Shaping a nanobody against a cyanobacterial TPR protein

A tryptophan with a second tryptophan right beside it gave this site its most distinctive feature. The pair sat on a largely helical surface, among tyrosines and aliphatic side chains, and our target was the protein that carried it, a tetratricopeptide TPR_1 repeat-containing protein from Cyanophyceae.

The target sequence: MTSFDKTADPTNSYQIWFARGAALANSGHYLEALANLNKAVTIREDDPSSWVLRAVVLVHLERYSEALSSCEKALELDSKHQEAWLIRGAALHYLGRYQQSYTSYNKALGMNQQSWWQRITQTWYKLRGIQDPDKMNKVA

The starting nanobody: QVQLQESGGGLVQAGGSLRLSCAASGSISRFFGMTWYRQAPGKQREWVATMFVGGLTKYASSVEGRFTLSRDNAKNTVYLQMNSLKPEDTAVYYCNLGKGFGEYWGQGTQVTVSS

The predicted pose of the binder on its target:
Amino acid sequence: MTSFDKTADPTNSYQIWFARGAALANSGHYLEALANLNKAVTIREDDPSSWVLRAVVLVHLERYSEALSSCEKALELDSKHQEAWLIRGAALHYLGRYQQSYTSYNKALGMNQQSWWQRITQTWYKLRGIQDPDKMNKVA
Amino acid sequence: QVQLQESGGGLVQAGGSLRLSCAASGSISRFFGMTWYRQAPGKQREWVATMFVGGLTKYASSVEGRFTLSRDNAKNTVYLQMNSLKPEDTAVYYCNLGKGFGEYWGQGTQVTVSS
Repeated sequence: MTSFDKTADPTNSYQIWFARGAALANSGHYLEALANLNKAVTIREDDPSSWVLRAVVLVHLERYSEALSSCEKALELDSKHQEAWLIRGAALHYLGRYQQSYTSYNKALGMNQQSWWQRITQTWYKLRGIQDPDKMNKVA
Repeated sequence: QVQLQESGGGLVQAGGSLRLSCAASGSISRFFGMTWYRQAPGKQREWVATMFVGGLTKYASSVEGRFTLSRDNAKNTVYLQMNSLKPEDTAVYYCNLGKGFGEYWGQGTQVTVSS
């Protein structure tokens, strides 16, 4: 693993670890998902999506302080990342930091809230890379 | 793993009320949000309301002031209280629990509002 990461195509290695982590998370294998996502963020520290998915997995593992740290990394890279703010809010809530949790949710919601919940739902489907449930009912 | 069962639908006259329930087999405190959608025949599925962990709620403008989300963690159940129902609220209602990389959906429950 480590030796070919030095000379191999790091983009290919990152994509493999990220895709495995996402698939494992989707099937509920959170510890294995975390191990793969840890490798993904080590290879590419500059991708907010990997840090966000890592945070999601950590919330499921009830490792809320680590989830918060992953959200903070994502927000350093993209301060307007709506999912990172929402997951940060959830992690802070489970940690009992309720005021900071509300602040995080309000950052994600903004002043105009007309369609943000639609974006949140669709972004979660995109992170999985799998079919939107709406398409299962639309075509009938 | 979480399984969802919607209930509480039925036939009601306009102006009436119904309370929908979404019961989960796992702990709902481990989700990032619970969302109700509805789908009328021949229409696209429509977002209705979302409850975030910590109690923040948001509603579609067509239902705001009439519908209210609540939850009972002891029963692993989330409720949609629907008041002042209108014929245009007629649809199959689905609950969804978001976990950030996958979702849990129920079978849906029919709500029919007669004029």

All structures and effects were computed by comparing predicted interfaces, and none was measured. Each mutant was made from, and judged against, the best design up to that point, which I'll call the template. Substitutions were always in the nanobody, numbered sequentially rather than by an antibody scheme.

We began with F32->I in CDR1 and G98->M in CDR3, a mutant we'd expect to bind more weakly than the template. One substitution traded a ring for a branched chain, and the other added bulk to a flexible spot. Neither design could be placed reliably on the target, so contacts offered no explanation.

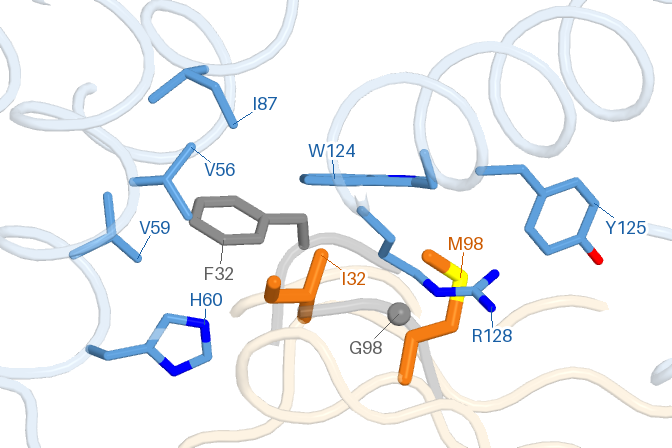
F32->I and G98->M near target V56, V59, H60 and W124, with old side chains gray, new ones orange and target residues blue. Here and below, any dashes link polar atoms that lie close in one sampled model; the text counts only contacts that most of the models share.

Next came S29->R and F32->W in CDR1 with G102->R in CDR3, which together were predicted to harm binding. All three enlarged the side chain, and two added positive charge, but the binding mode stayed uncertain.

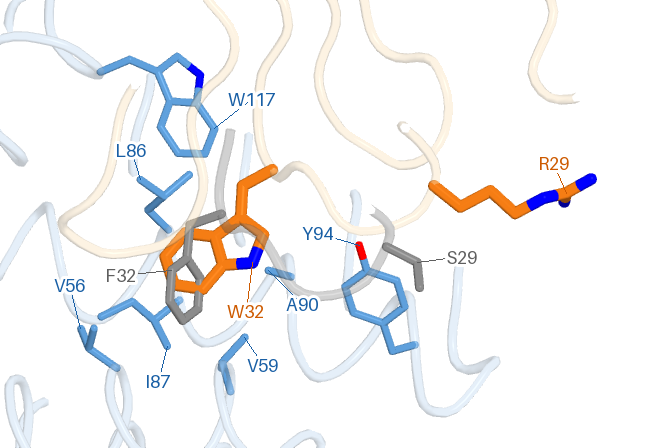
F32->W and S29->R with target V56, V59, I87, A90 and Y94.

With F52->S in CDR2, predicted affinity diminished. A large aromatic ring gave way to a small hydroxyl group, so lost hydrophobic surface was a possible cause, though we had no trustworthy structure to check.

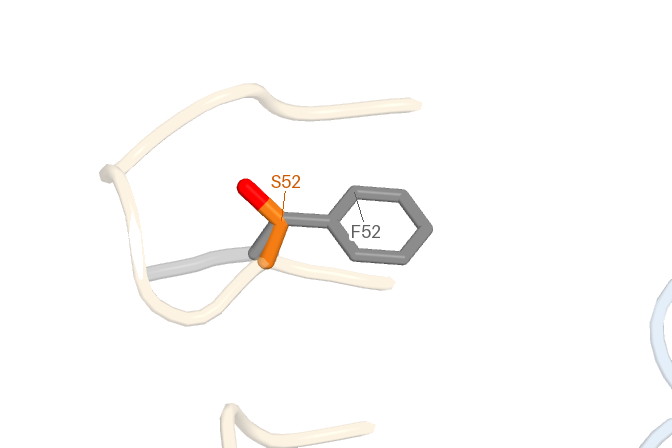
F52->S with the old binder laid onto the new pose, no target residue being close enough to draw.

For F32->H in CDR1 with F52->L in CDR2, we'd also expect weaker binding. Two phenyl rings went at once, for a more polar ring and an aliphatic chain, and again no dependable complex emerged.

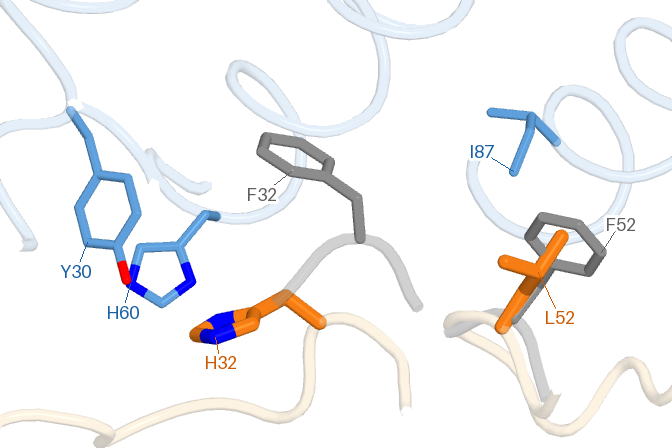
F32->H and F52->L near target Y30, H60 and I87, with the old binder laid onto the new pose.

V53->W in CDR2 was harmful to modelled binding. Offering a big indole did not settle the nanobody onto the target, and the starting sequence remained the template.

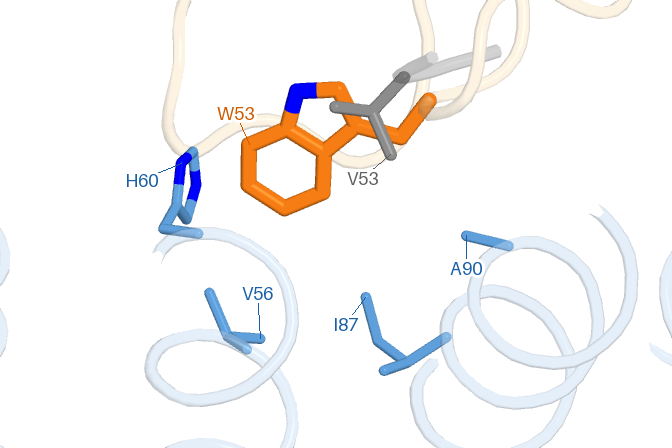
V53->W near target V56, H60, I87 and A90, with the old binder laid onto the new pose.

With G54->N in CDR2, predicted affinity improved. We now had a credible complex, in which the new asparagine lay against target Y105. Glycine had no side chain to offer that ring, so the amide may have supplied a resting point, or perhaps steadied the loop. This mutant became the template.

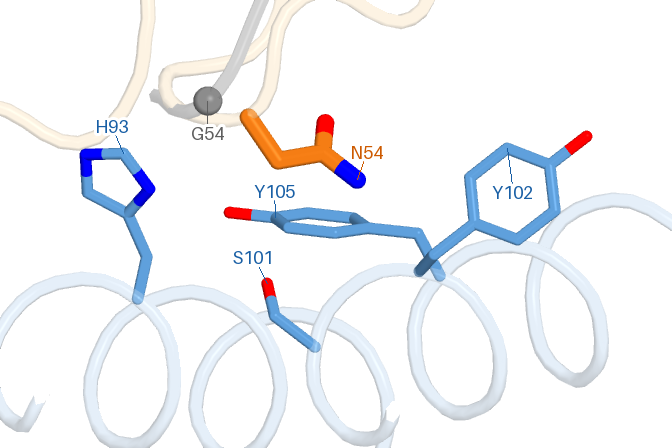
G54->N with target H93, S101, Y102 and Y105.

For L56->Q in CDR2 with G102->E in CDR3, we'd expect much weaker binding. The nanobody's L56 had rested against target Y102 and Y105, whereas its G102 had made no lasting contact. With both changed, the complex became uncertain, and this mutant alone couldn't tell us which was responsible.

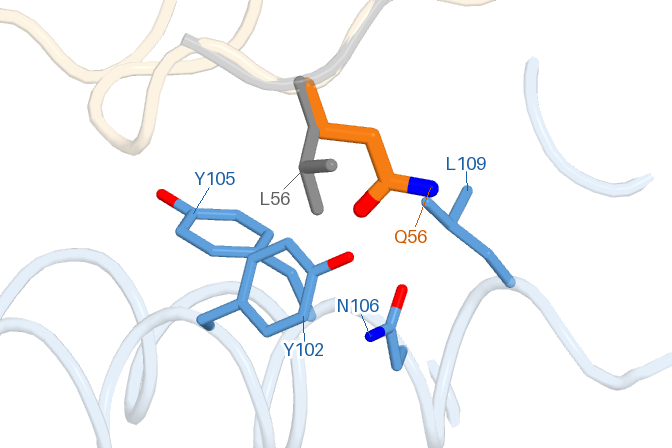
L56->Q near target Y102, Y105, N106 and L109, with the mutant laid onto the earlier design's pose.

G102->E by itself was predicted to be very harmful. The defined binding mode disappeared again, so this substitution was enough to upset that template. No lost contact explained it, although replacing glycine can change the shapes available to a loop.

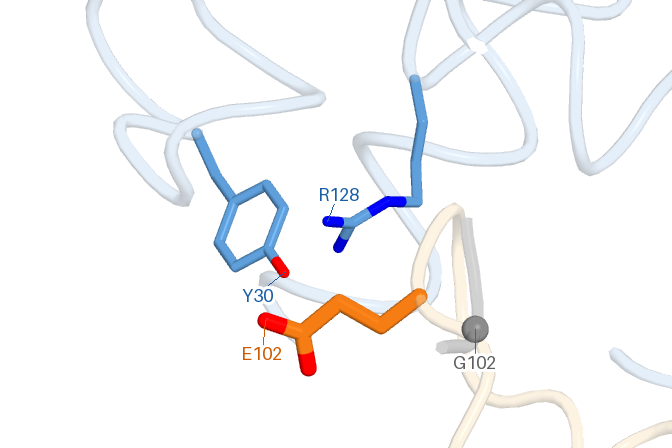
G102->E near target Y30 and R128, with the mutant laid onto the earlier design's pose.

With F31->G in CDR1 and L56->Y in CDR2, predicted affinity fell sharply. The nanobody's F31 had shared a backbone hydrogen bond with target Y94, and its L56 had leaned on target Y102 and Y105. Glycine might have loosened CDR1, or tyrosine crowded those rings, but the mutant gave no reliable structure to decide between them.

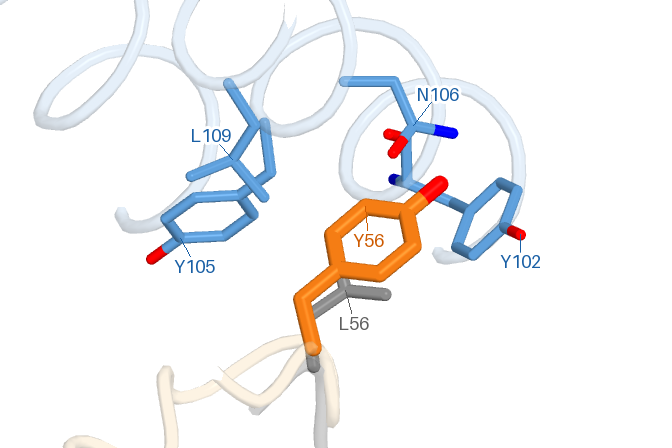
L56->Y near target Y102, Y105, N106 and L109, with the mutant laid onto the earlier design's pose.

For F32->A in CDR1, we'd expect binding far below the template's. The phenylalanine had covered a hydrophobic patch formed by target V56, V59, I87 and A90, and with alanine the nanobody lost its clear placement. Because this substitution came alone, we could reasonably infer that a methyl group was too small for the patch.

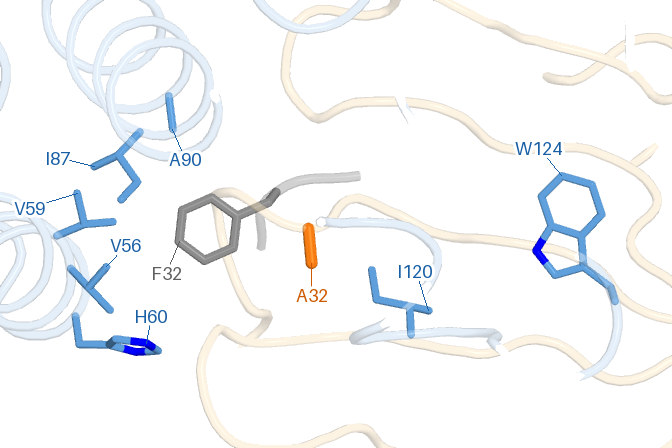
F32->A with target V56, V59, I87, A90 and W124.

S29->I in CDR1 did severe harm to predicted binding. The serine had no consistent partner on the target, yet the complex lost definition. Contacts didn't account for that; perhaps a branched, greasy side chain suited this part of the loop poorly.

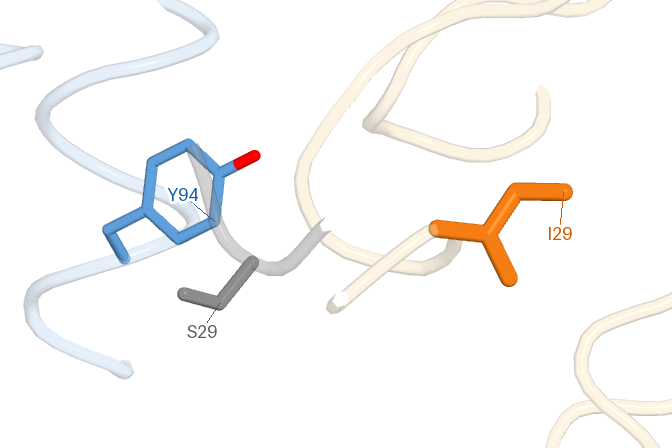
S29->I near target Y94, with the mutant laid onto the earlier design's pose.

With I28->T in CDR1, plus F52->I and K58->L in CDR2, modelled affinity diminished. The nanobody's I28 had no regular contact, but its F52 had nestled among target L86, Y105, L109, W116 and I120, and its K58 had lain along L109, Q113 and W116. The mutant had no convincing placement. Disturbing that cluster around the target's tryptophan was a plausible cause, though we couldn't apportion blame.

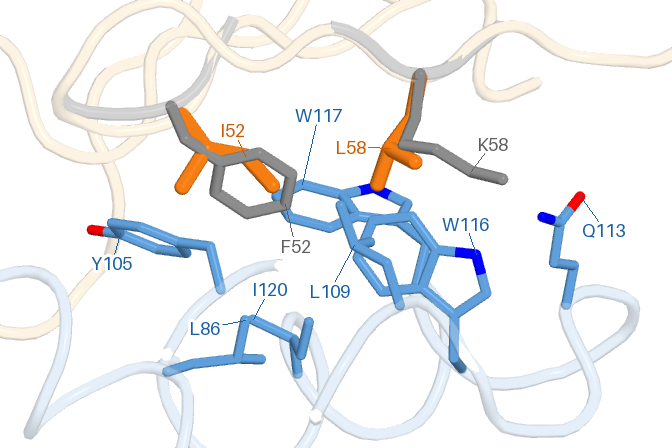
F52->I and K58->L near target L86, Y105, L109, Q113 and W116, with the mutant laid onto the earlier design's pose.

For F32->L and G33->L in CDR1 with L56->Q in CDR2, we'd expect stronger binding. The glutamine kept leucine's contacts with target Y102 and Y105 and added a hydrogen bond to N106, something a hydrocarbon side chain cannot do. Meanwhile the nanobody's L32 only grazed target V59, I87 and A90, its L33 found no stable partner, and the backbone bond from its F31 to target Y94 was lost. The new hydrogen bond was an appealing explanation, but an unproven one. All three substitutions entered the template.

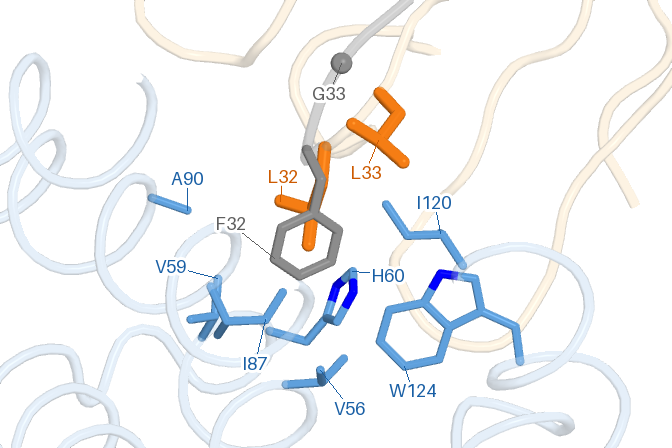
F32->L and G33->L with target V56, V59, I87, A90 and I120.

F52->I and K58->R in CDR2, with F101->L in CDR3, were predicted to be highly damaging. The nanobody's F52 had engaged target L86, Y105, L109 and W116, and its K58 had touched L109. Its F101 had occupied a pocket of target A25, N26, Y30, L53, V56 and H60. The complex became unreliable, possibly because smaller aliphatic chains couldn't fill the space of two rings, though the arginine may have contributed.

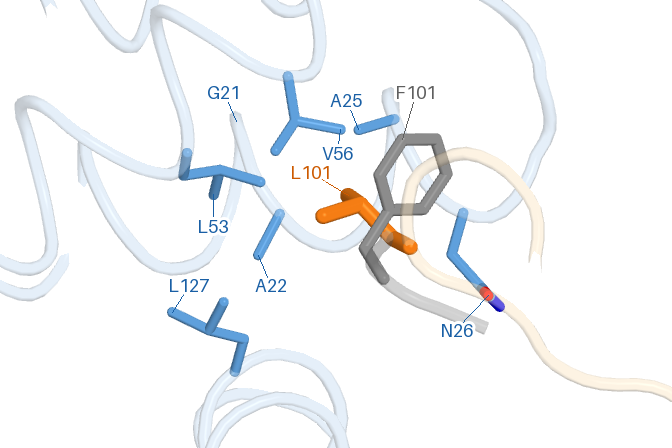
F101->L near target A25, N26, L53 and V56, with the mutant laid onto the earlier design's pose.

With S29->N in CDR1 and G102->E in CDR3, predicted affinity improved greatly, and both joined the template. Where the serine had just brushed target Y94, the nanobody's N29 and R30 now each made a backbone hydrogen bond to it. Its L32 settled against target V59 and A90, while its R30 gave up a salt bridge to target E62. The glutamate lay against target H60, whereas the glycine had skimmed N26 and R128.

CDR1 seemed to have reseated. Notice, too, that G102->E had been very harmful alone in an earlier template, so its effect apparently depended on the surrounding sequence, or was outweighed here.

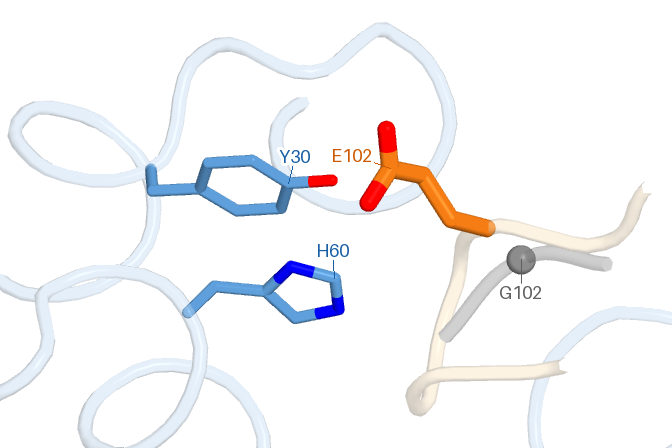
G102->E with target Y30 and H60, with the old binder laid onto the new pose.

For V53->S with Q56->M, both in CDR2, we'd expect far weaker binding. The valine had sat against target A90, H93 and Y94. Serine kept the Y94 contact and gained a backbone hydrogen bond with H93 and a hydrogen bond to Y105, but left A90. Methionine touched target Y102 and Y105, yet lacked glutamine's bond to N106. The new polar contacts apparently didn't repay the lost nonpolar cover, the lost amide, or both.

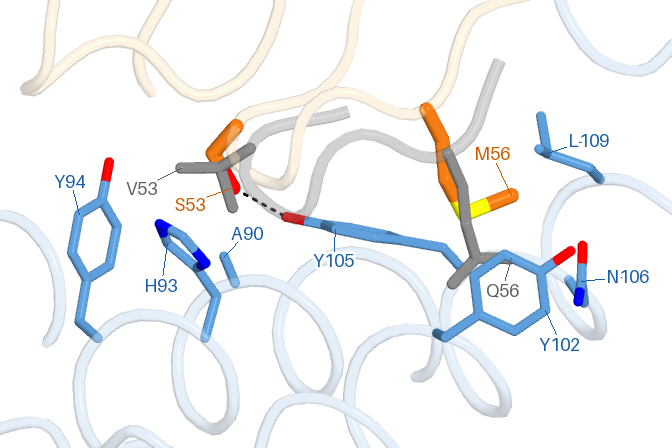
V53->S and Q56->M with target A90, H93, Y94, Y102, Y105 and N106.

L33->K in CDR1 was beneficial for predicted binding and was kept. Leucine had only brushed target I120, and lysine was similarly light against E83, L86 and I120. The acidic E83 may have welcomed a positive charge, but no salt bridge formed there. The clearer gains lay elsewhere: the nanobody's framework R45 paired with target D134, and its K58 hydrogen-bonded to the backbone of target L109, while its E102 left target H60. The benefit may therefore have been indirect.

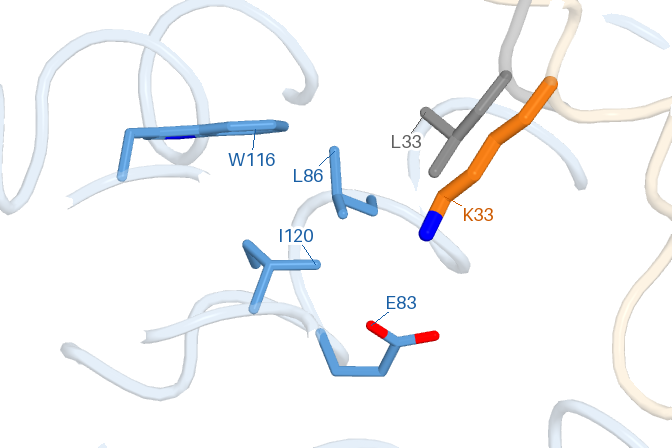
L33->K with target E83, L86, W116 and I120.

With L32->E in CDR1, F52->Y in CDR2 and F101->W in CDR3, predicted affinity dropped steeply, and no reliable complex remained. The leucine had covered target V59, A90 and Y94, an unpromising place for a charge. The nanobody's F52 had fitted among target L86, Y105, L109 and W116, and its F101 had filled the pocket now extending to target V57, W124 and R128. An added hydroxyl or a larger ring might have been too much for those spaces, but we couldn't separate the three effects.

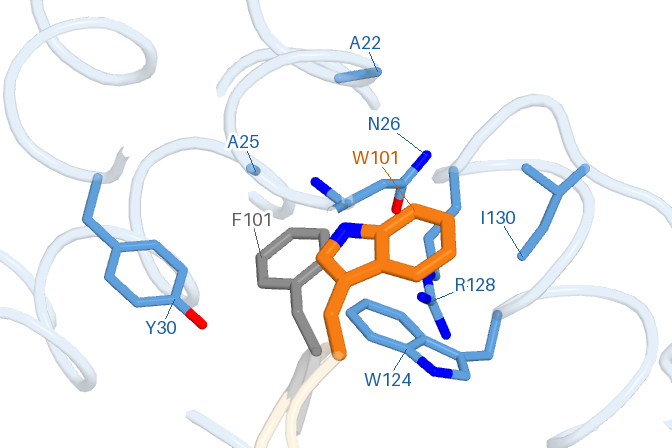
F101->W near target A25, N26, Y30, W124 and R128, with the mutant laid onto the earlier design's pose.

The best design overall was thus the L33->K mutant, which carried S29->N, F32->L, G33->K, G54->N, L56->Q and G102->E relative to the start. It had a well-defined modelled interface and was predicted to bind far better than the starting nanobody.

Its sequence: QVQLQESGGGLVQAGGSLRLSCAASGSINRFLKMTWYRQAPGKQREWVATMFVNGQTKYASSVEGRFTLSRDNAKNTVYLQMNSLKPEDTAVYYCNLGKGFEEYWGQGTQVTVSS

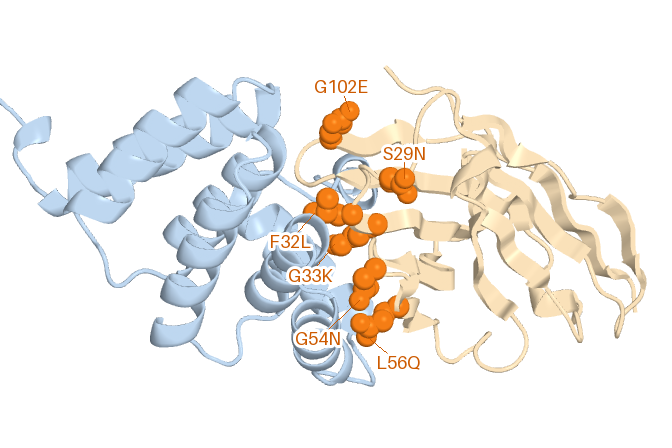
The whole final complex, with the target pale blue, the nanobody pale orange and side chains that differ from the start as orange spheres.

So what did this target want? The predictions favored a hydrophobic core in the binder: F101 in the pocket by target Y30, L53 and W124, F52 among target L86, Y105, L109 and W116, and leucine or phenylalanine at position 32 over target V59 and A90. The binder's V53 covered target A90, H93 and Y94. The target's tryptophan pair met the binder's W47, with the binder's T35 and Y37 also against target W117.

Around that core, the predictions favored polar residues in the binder: N54 against target H93 and Y105, Q56 bonding to target N106, K58 reaching target L109 and Q113, R45 pairing with target D134, and lysine over leucine at position 33. Backbone hydrogen bonds tied the binder's N29 and R30 to target Y94, and its K99 and F101 to target H60.

The clearest things to avoid in the binder were alanine at 32 and isoleucine at 29. Every mutant that replaced F52, V53 or F101 also lost ground, though most carried other substitutions too. And glutamate at 102 was favored only in company, a reason to retest a substitution once the template has changed.